The target was an anti-anti-sigma factor from Stenotrophobium rhamnosiphilum, or possibly one domain of it. Its site combined a helical surface, carrying exposed aromatic side chains, with a neighbouring loop. The binder was a nanobody, numbered here sequentially along its chain. All structures and binding effects were computed, and none was measured.

Target sequence: MANSMTTLPTTLSFSTVSALLPQADTLIASGALDLSGVTRADSAGISLLLELNRRAQARGVQLRMTGANEQIRSLLSFFGLDEILTLA

Starting nanobody: QVQLQESGGGLVQPGGSLRLSCAASGSDATILQIGWYRQAPGKQREQVATIRSTGLINYADSVKGRFTISRDNAKNTVYLQMNSLKPEDTAVYYCNAVYEYPDGIYFASWGQGTQVTVSS

The two are predicted to dock like this:
């Protein structure tokens, strides 16, 4: 299993989400998720971030979303996720 | 990508007014939201006013009653009328758009910013 902080793709879309979702427990294990490489998403990508947050909460962990640039922050704000997710 | 051009910033005395403009161009994307953010030195960028394609408008509490956002769809331009300006409104003001391409990918664009300075 990958031991590094997970590197998310530039585009969080249906196809990339399908590859990532089976790794959800690994992605949240450290309590941090690095968004520094992400600039765009579709609905599946947005849903993935919410699902990872939900799974972390179920484990009693506050998942910190780190490194979000202004583009992804703008998208998250539009969808109201900046009030749900912990953006560090 | 959607391109955004701001204009209308400047130096103004407390109690004065300015009108900012943001012209959008250059894409086959559908604009879902467009609006204004501002950033004072040493602070994070904050939302000022947004208008959604549905007509829904949001204002930051600090500007309600003083600022008015409006849209001219024929010119593809969004305006921010800023009245009763205060020194605390001093910042670089950025236009922002959130939009969707035909394939369902969401993206966002920022303008280069326009300086607003409110001082005696």
């Amino acid at each position: 299993m990958a031991n590094s902080m997970t590197t998310l793709p530039t585009t969080l879309s249906f196809s990339t989400v399908s590859a990532l979702l089976p790794q959800a427990d690994t992605l949240i294990a450290s309590g941090a998720l690095d968004l520094s490489g992400v600039t765009r998403a579709d609905s599946a990508g947005i849903s993935l971030l919410l699902e990872l947050n939900r799974r972390a909460q179920a484990r009693g962990v506050q998942l910190r979303m780190t490194g979000a640039n202004e583009q992804i922050r703008s998208l998250l704000s539009f969808f109201g996720l900046d009030e749900i997710l912990t953006l560090a | 990508q959607v391109q955004l051009q701001e204009s209308g910033g400047g130096l103004v005395q407390p109690g004065g007014s300015l009108r900012l403009s943001c012209a959008a161009s250059g894409s086959d994307a559908t604009i879902l939201q467009i609006g204004w953010y501002r950033q004072a030195p040493g602070k994070q960028r904050e939302q000022v006013a947004t208008i959604r394609s549905t007509g829904l408008i949001n204002y930051a509490d600090s500007v309600k009653g003083r600022f008015t956002i409006s849209r001219d769809n024929a010119k593809n331009t969004v305006y921010l009328q800023m009245n009763s300006l205060k020194p605390e409104d001093t910042a670089v003001y950025y236009c922002n758009a959130v939009y969707e391409y035909p394939d369902g990918i969401y993206f966002a664009s920022w303008g280069q910013g326009t300086q607003v300075t409110v001082s005696s």

At the outset, the nanobody's L32 and Q33 in CDR1, R52 in CDR2 and V98 in CDR3 surrounded target F78. Further along CDR3, Y106 lay against target D42, S43, L75 and F79 and made a backbone-to-backbone hydrogen bond with A41.

The first mutant combined L32→Y, N96→S, G104→R and I105→A, and the modelled interface deteriorated sharply. Originally, L32 had touched target F78, N96 had hydrogen-bonded to S74, G104 had grazed A41 and D42, and I105 had rested on R40. No reliable pose emerged, so the responsible change could not be identified.

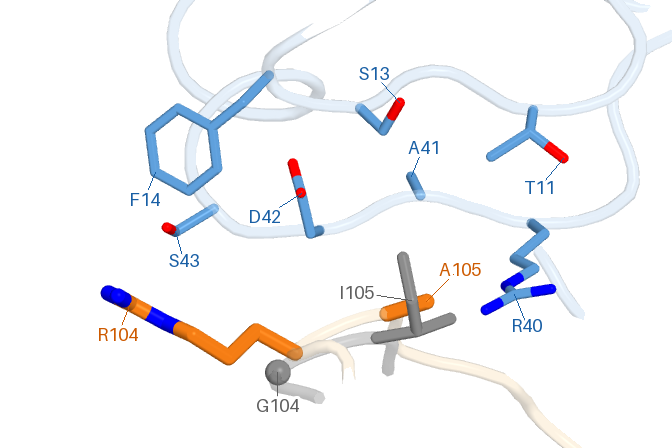
Nanobody changes I105→A and G104→R near target R40, A41 and D42, with old side chains gray, new ones orange and target residues blue. Here and below, any dashes link polar atoms that lie close in one sampled model; the text follows the consensus of the predictions, so the two can differ.

N96→H, V98→W, F107→Q and A108→L, all in CDR3, gave a large predicted loss. Three of these enlarged side chains facing the target's helical surface, while glutamine replaced a ring that had leaned on R40. Crowding was plausible, but the complex was too uncertain to show it.

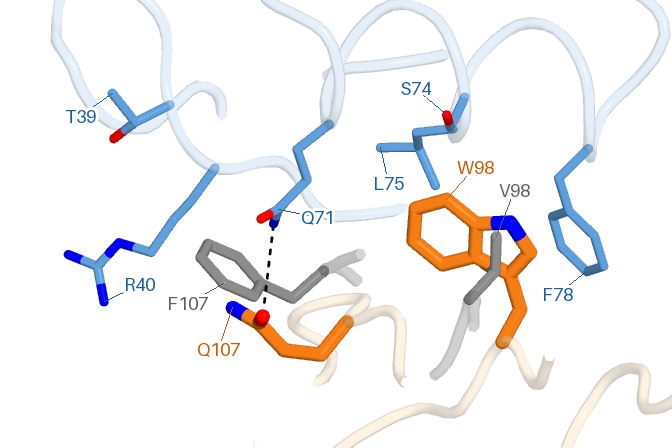
V98→W and F107→Q beside target R40, L75 and F78.

Q33→Y, R52→F, Y106→I and F107→E were together predicted to weaken binding greatly. Phenylalanine could not reproduce the hydrogen bond from R52 to the backbone of target F78, and both CDR3 rings facing the target's loop were gone. The new contacts could not be placed with confidence.

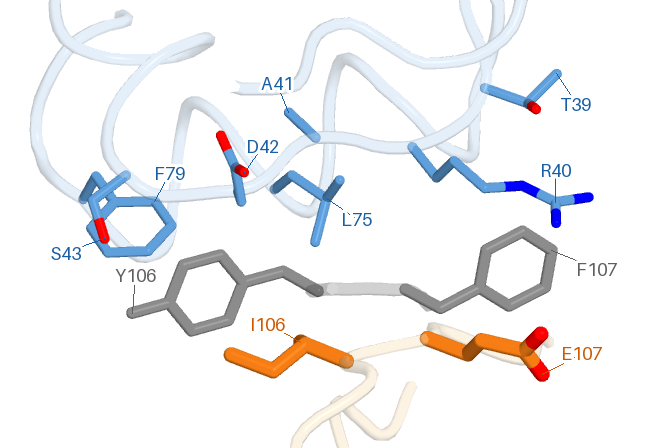
Y106→I and F107→E laid onto the earlier pose, near target R40, L75 and F79.

V98→I, alone in CDR3, was predicted to strengthen binding. Valine had packed against only target F78, whereas isoleucine also reached S74 and L75. Its extra carbon probably filled spare room against the helix while preserving the branched shape. Elsewhere, framework R45 met target E70, I105 reached D42, and the backbone of A108 hydrogen-bonded to Q71. This became the best design so far and the parent of subsequent mutants.

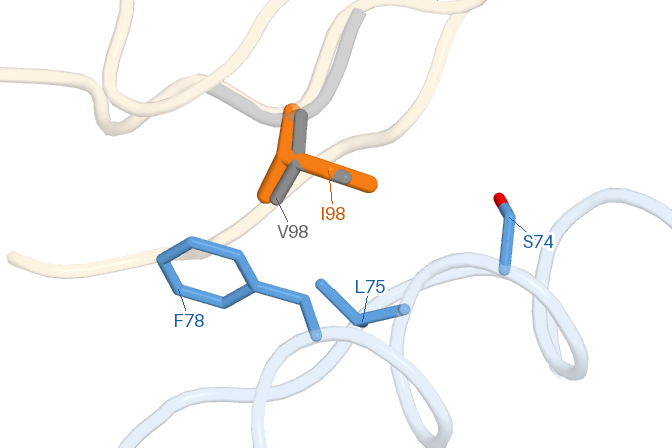
V98→I beside target S74, L75 and F78.

With I98→W, G104→H, Y106→I and F107→D, the modelled interface deteriorated severely. Tryptophan may have been too bulky for the space isoleucine had occupied against target S74, L75 and F78. However, three other CDR3 residues changed too, and no dependable pose remained to test that idea.

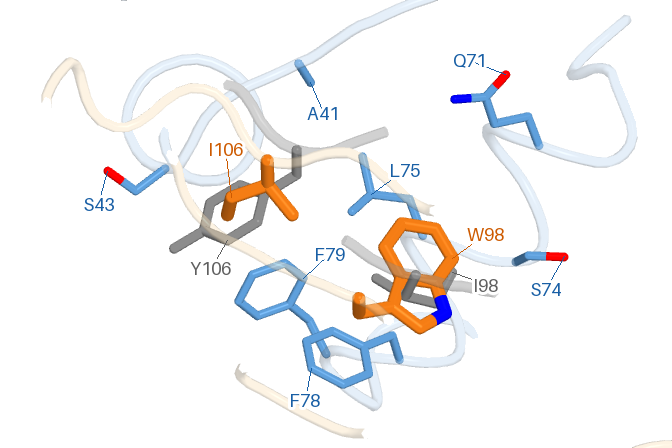
Y106→I and I98→W near target L75, F78 and F79.

R52→V, N96→I, G104→T and Y106→L were predicted to be strongly deleterious. V52 lost steady contact with the target, and I96 traded the hydrogen bond to S74 for packing on F78. L106 retained tyrosine's main contacts, while T104 merely brushed D42. New salt bridges, from nanobody R45 to target E70 and from D103 to R40, apparently could not offset these losses and the withdrawal of L32 from F78.

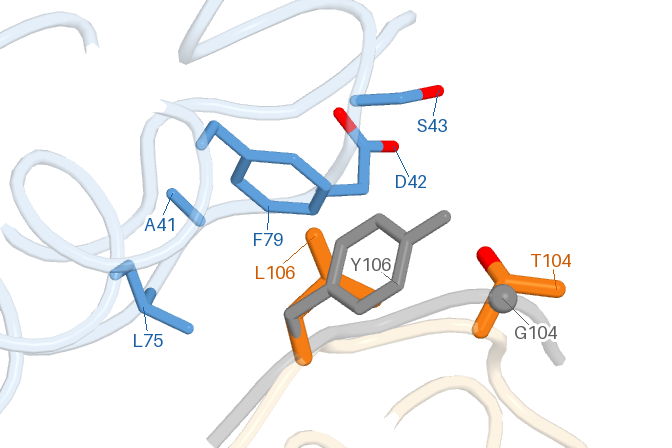
Y106→L and G104→T near target A41, D42, L75 and F79.

N96→H by itself was predicted to be neutral. Histidine hydrogen-bonded to target S74 as asparagine had, suggesting that this CDR3 position could accept another polar partner. A few surrounding contacts shifted, and N96 stayed.

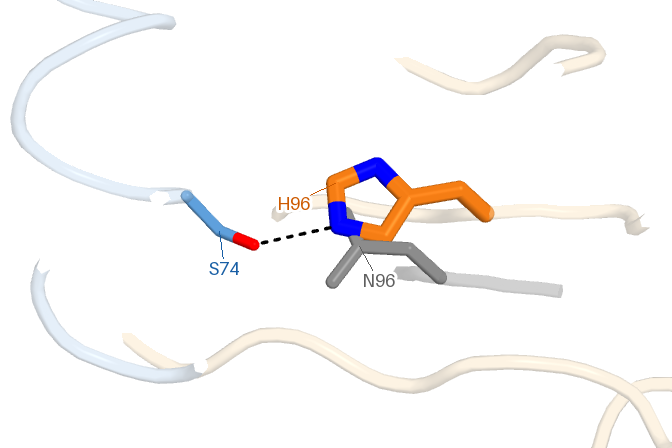
N96→H beside target S74.

N96→D, I105→L, Y106→I and F107→G produced a predicted loss. D96 kept the bond to target S74, and L105 still lay along the loop. I106 held on to A41, L75 and F79 but exchanged D42 for F78, while glycine gave up the packing on R40. Nanobody R52 also lost its hold on F78, which may have contributed although that residue was unchanged.

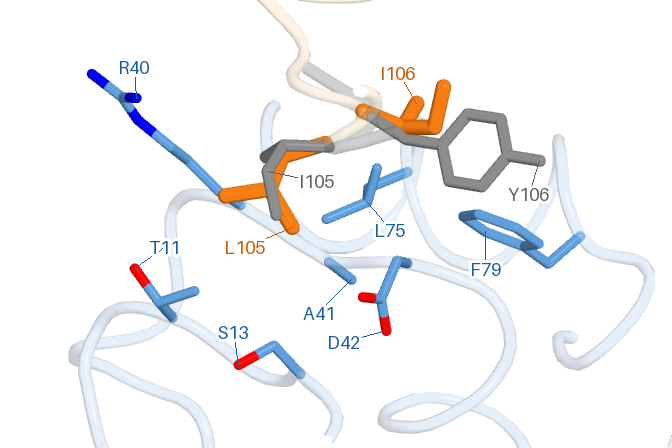
Y106→I and I105→L near target R40, D42, L75 and F79.

Next came R52→P, I105→L, Y106→N and F107→Y, with a steep predicted loss. Proline removed the side chain that had bonded to the backbone of target F78, and asparagine put a small polar group where a ring had met L75 and F79. Either could have mattered, but the model settled on no trustworthy arrangement.

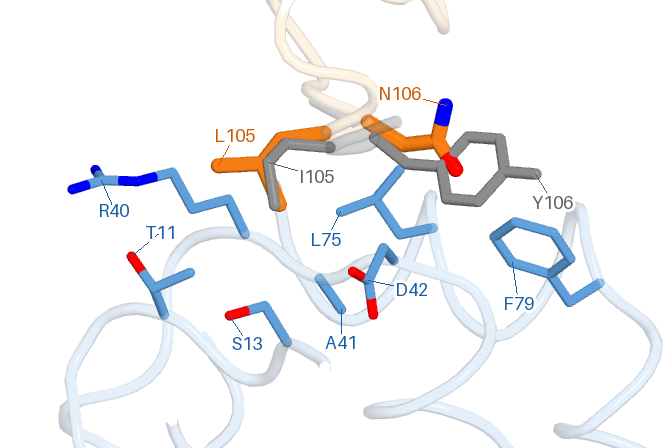
Y106→N and I105→L near target R40, L75 and F79.

L32→I, I98→M, Y106→L and F107→V were predicted to weaken binding drastically. The original residues had covered target F78, L75, F79 and R40, and their replacements yielded no convincing pose. All the new side chains were hydrophobic, which suggested that shape mattered as well as oiliness.

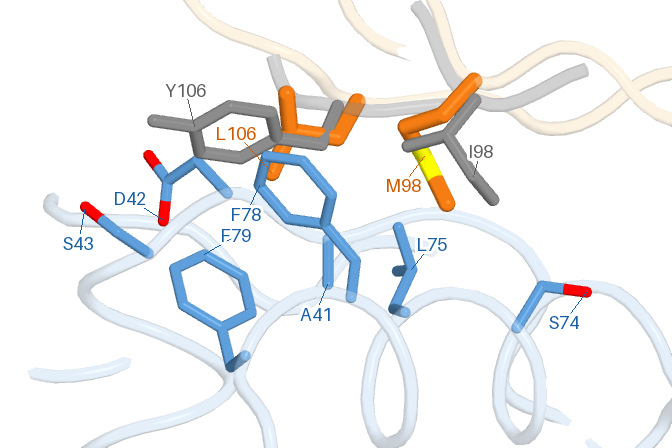
Y106→L and I98→M near target L75, F78 and F79.

The modelled interface also deteriorated greatly with L32→F, R52→S, G104→T and I105→V. The first two altered the packing around target F78, and the others reshaped CDR3 beside T11, R40 and D42. With the placement unresolved, their effects could not be separated.

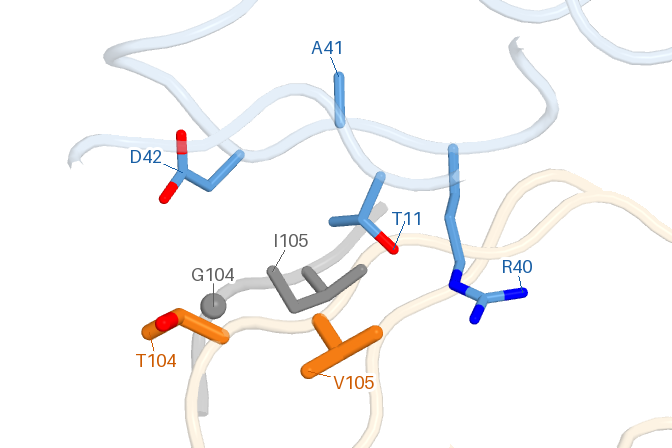
I105→V and G104→T laid onto the earlier pose, near target T11, R40 and D42.

Y106→E alone caused a large predicted loss. Tyrosine had bonded through its backbone to target A41 and packed on D42, L75 and F79. Glutamate still touched F79, but hydrogen-bonded to S43 as the nanobody shifted, and I105 and F107 left R40. A negative charge probably suited neither the hydrophobic patch nor the nearby acidic D42.

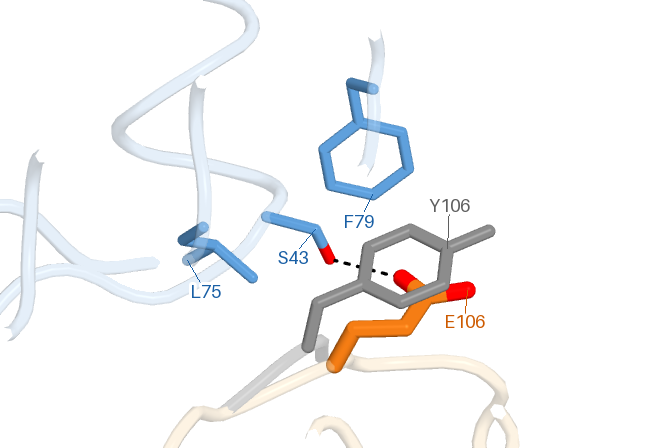
Y106→E near target S43, L75 and F79, with the old binder laid onto the new pose.

L32→P, I105→E, F107→I and A108→L were predicted to be highly deleterious. Proline could have distorted CDR1 beside target F78, glutamate introduced charge where isoleucine had touched D42, and leucine added bulk against Q71. These remained guesses, since no credible complex formed in the model.

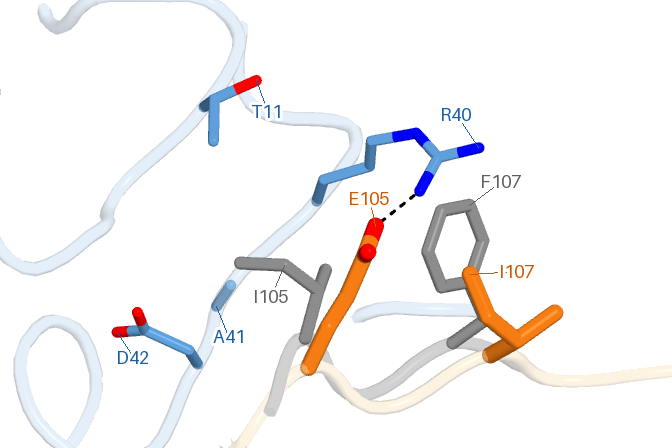
I105→E and F107→I near target T11, R40 and D42.

Q33→K, in CDR1, was predicted to weaken binding. Lysine packed on target F78 as glutamine had, but nanobody R52 lost its hydrogen bond to that residue's backbone. The added positive charge may have disturbed the nearby arginine.

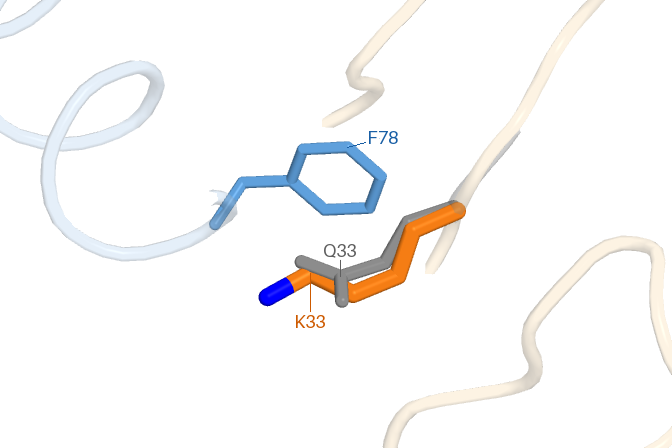
Q33→K beside target F78.

With T30→I, Y99→Q, Y106→F and F107→T, the modelled interface improved. Positions 30, in CDR1, and 99, in CDR3, made no steady target contact before or after. F106 preserved the bond to target A41 and the packing on D42, L75 and F79, so tyrosine's hydroxyl seemed dispensable. T107 only skimmed R40 and L75, and framework W110 lost a hydrogen bond to the backbone of E70. The contacts did not explain the gain, and no single change could be credited. All four were carried forward in the best design so far.

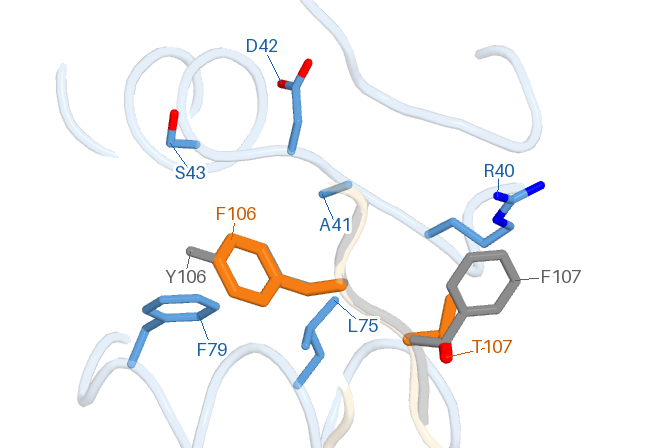
Y106→F and F107→T near target R40, D42, L75 and F79.

R52→K, in CDR2, left predicted binding essentially unchanged. Lysine kept the packing on target F78 without the backbone hydrogen bond, suggesting that the bond was not essential in this setting. Arginine was retained.

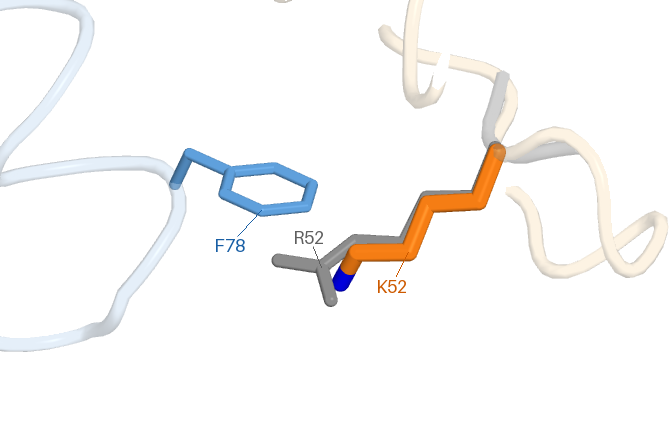
R52→K beside target F78.

The best design overall carried T30→I, V98→I, Y99→Q, Y106→F and F107→T. Its interface was modelled with confidence and represented a large predicted gain over the start.

Final nanobody: QVQLQESGGGLVQPGGSLRLSCAASGSDAIILQIGWYRQAPGKQREQVATIRSTGLINYADSVKGRFTISRDNAKNTVYLQMNSLKPEDTAVYYCNAIQEYPDGIFTASWGQGTQVTVSS

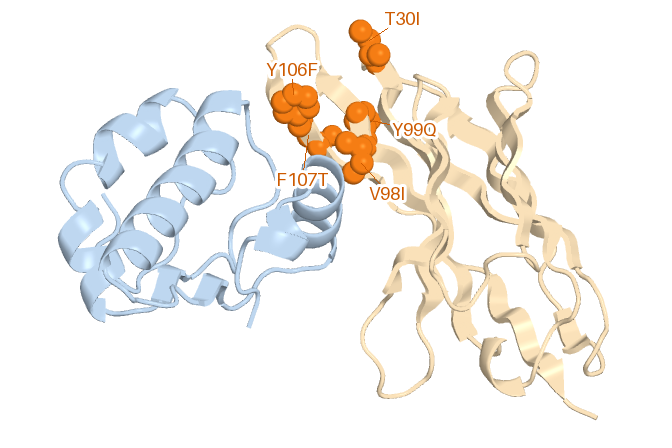
The final complex, with the target pale blue, the nanobody pale orange and side chains that differ from the start as orange spheres.

For this target, the predictions favored close packing around F78, supplied by nanobody L32, Q33, a long basic side chain at 52 and, in particular, isoleucine at 98. They favored an aromatic ring at 106 against target L75 and F79, with its backbone bonded to A41, and a polar residue at 96 to meet S74. Nanobody I105 covered target R40 and D42, the small A108 sat against Q71, and framework R45, Q47 and W110 added contacts along the helix, while position 107 did not need a ring.

The clearest things to avoid were glutamate at 106 and lysine at 33. Tryptophan at 98, leucine at 108 and uncharged replacements at 52 also accompanied large predicted losses, but only alongside other changes, so those warnings were less certain.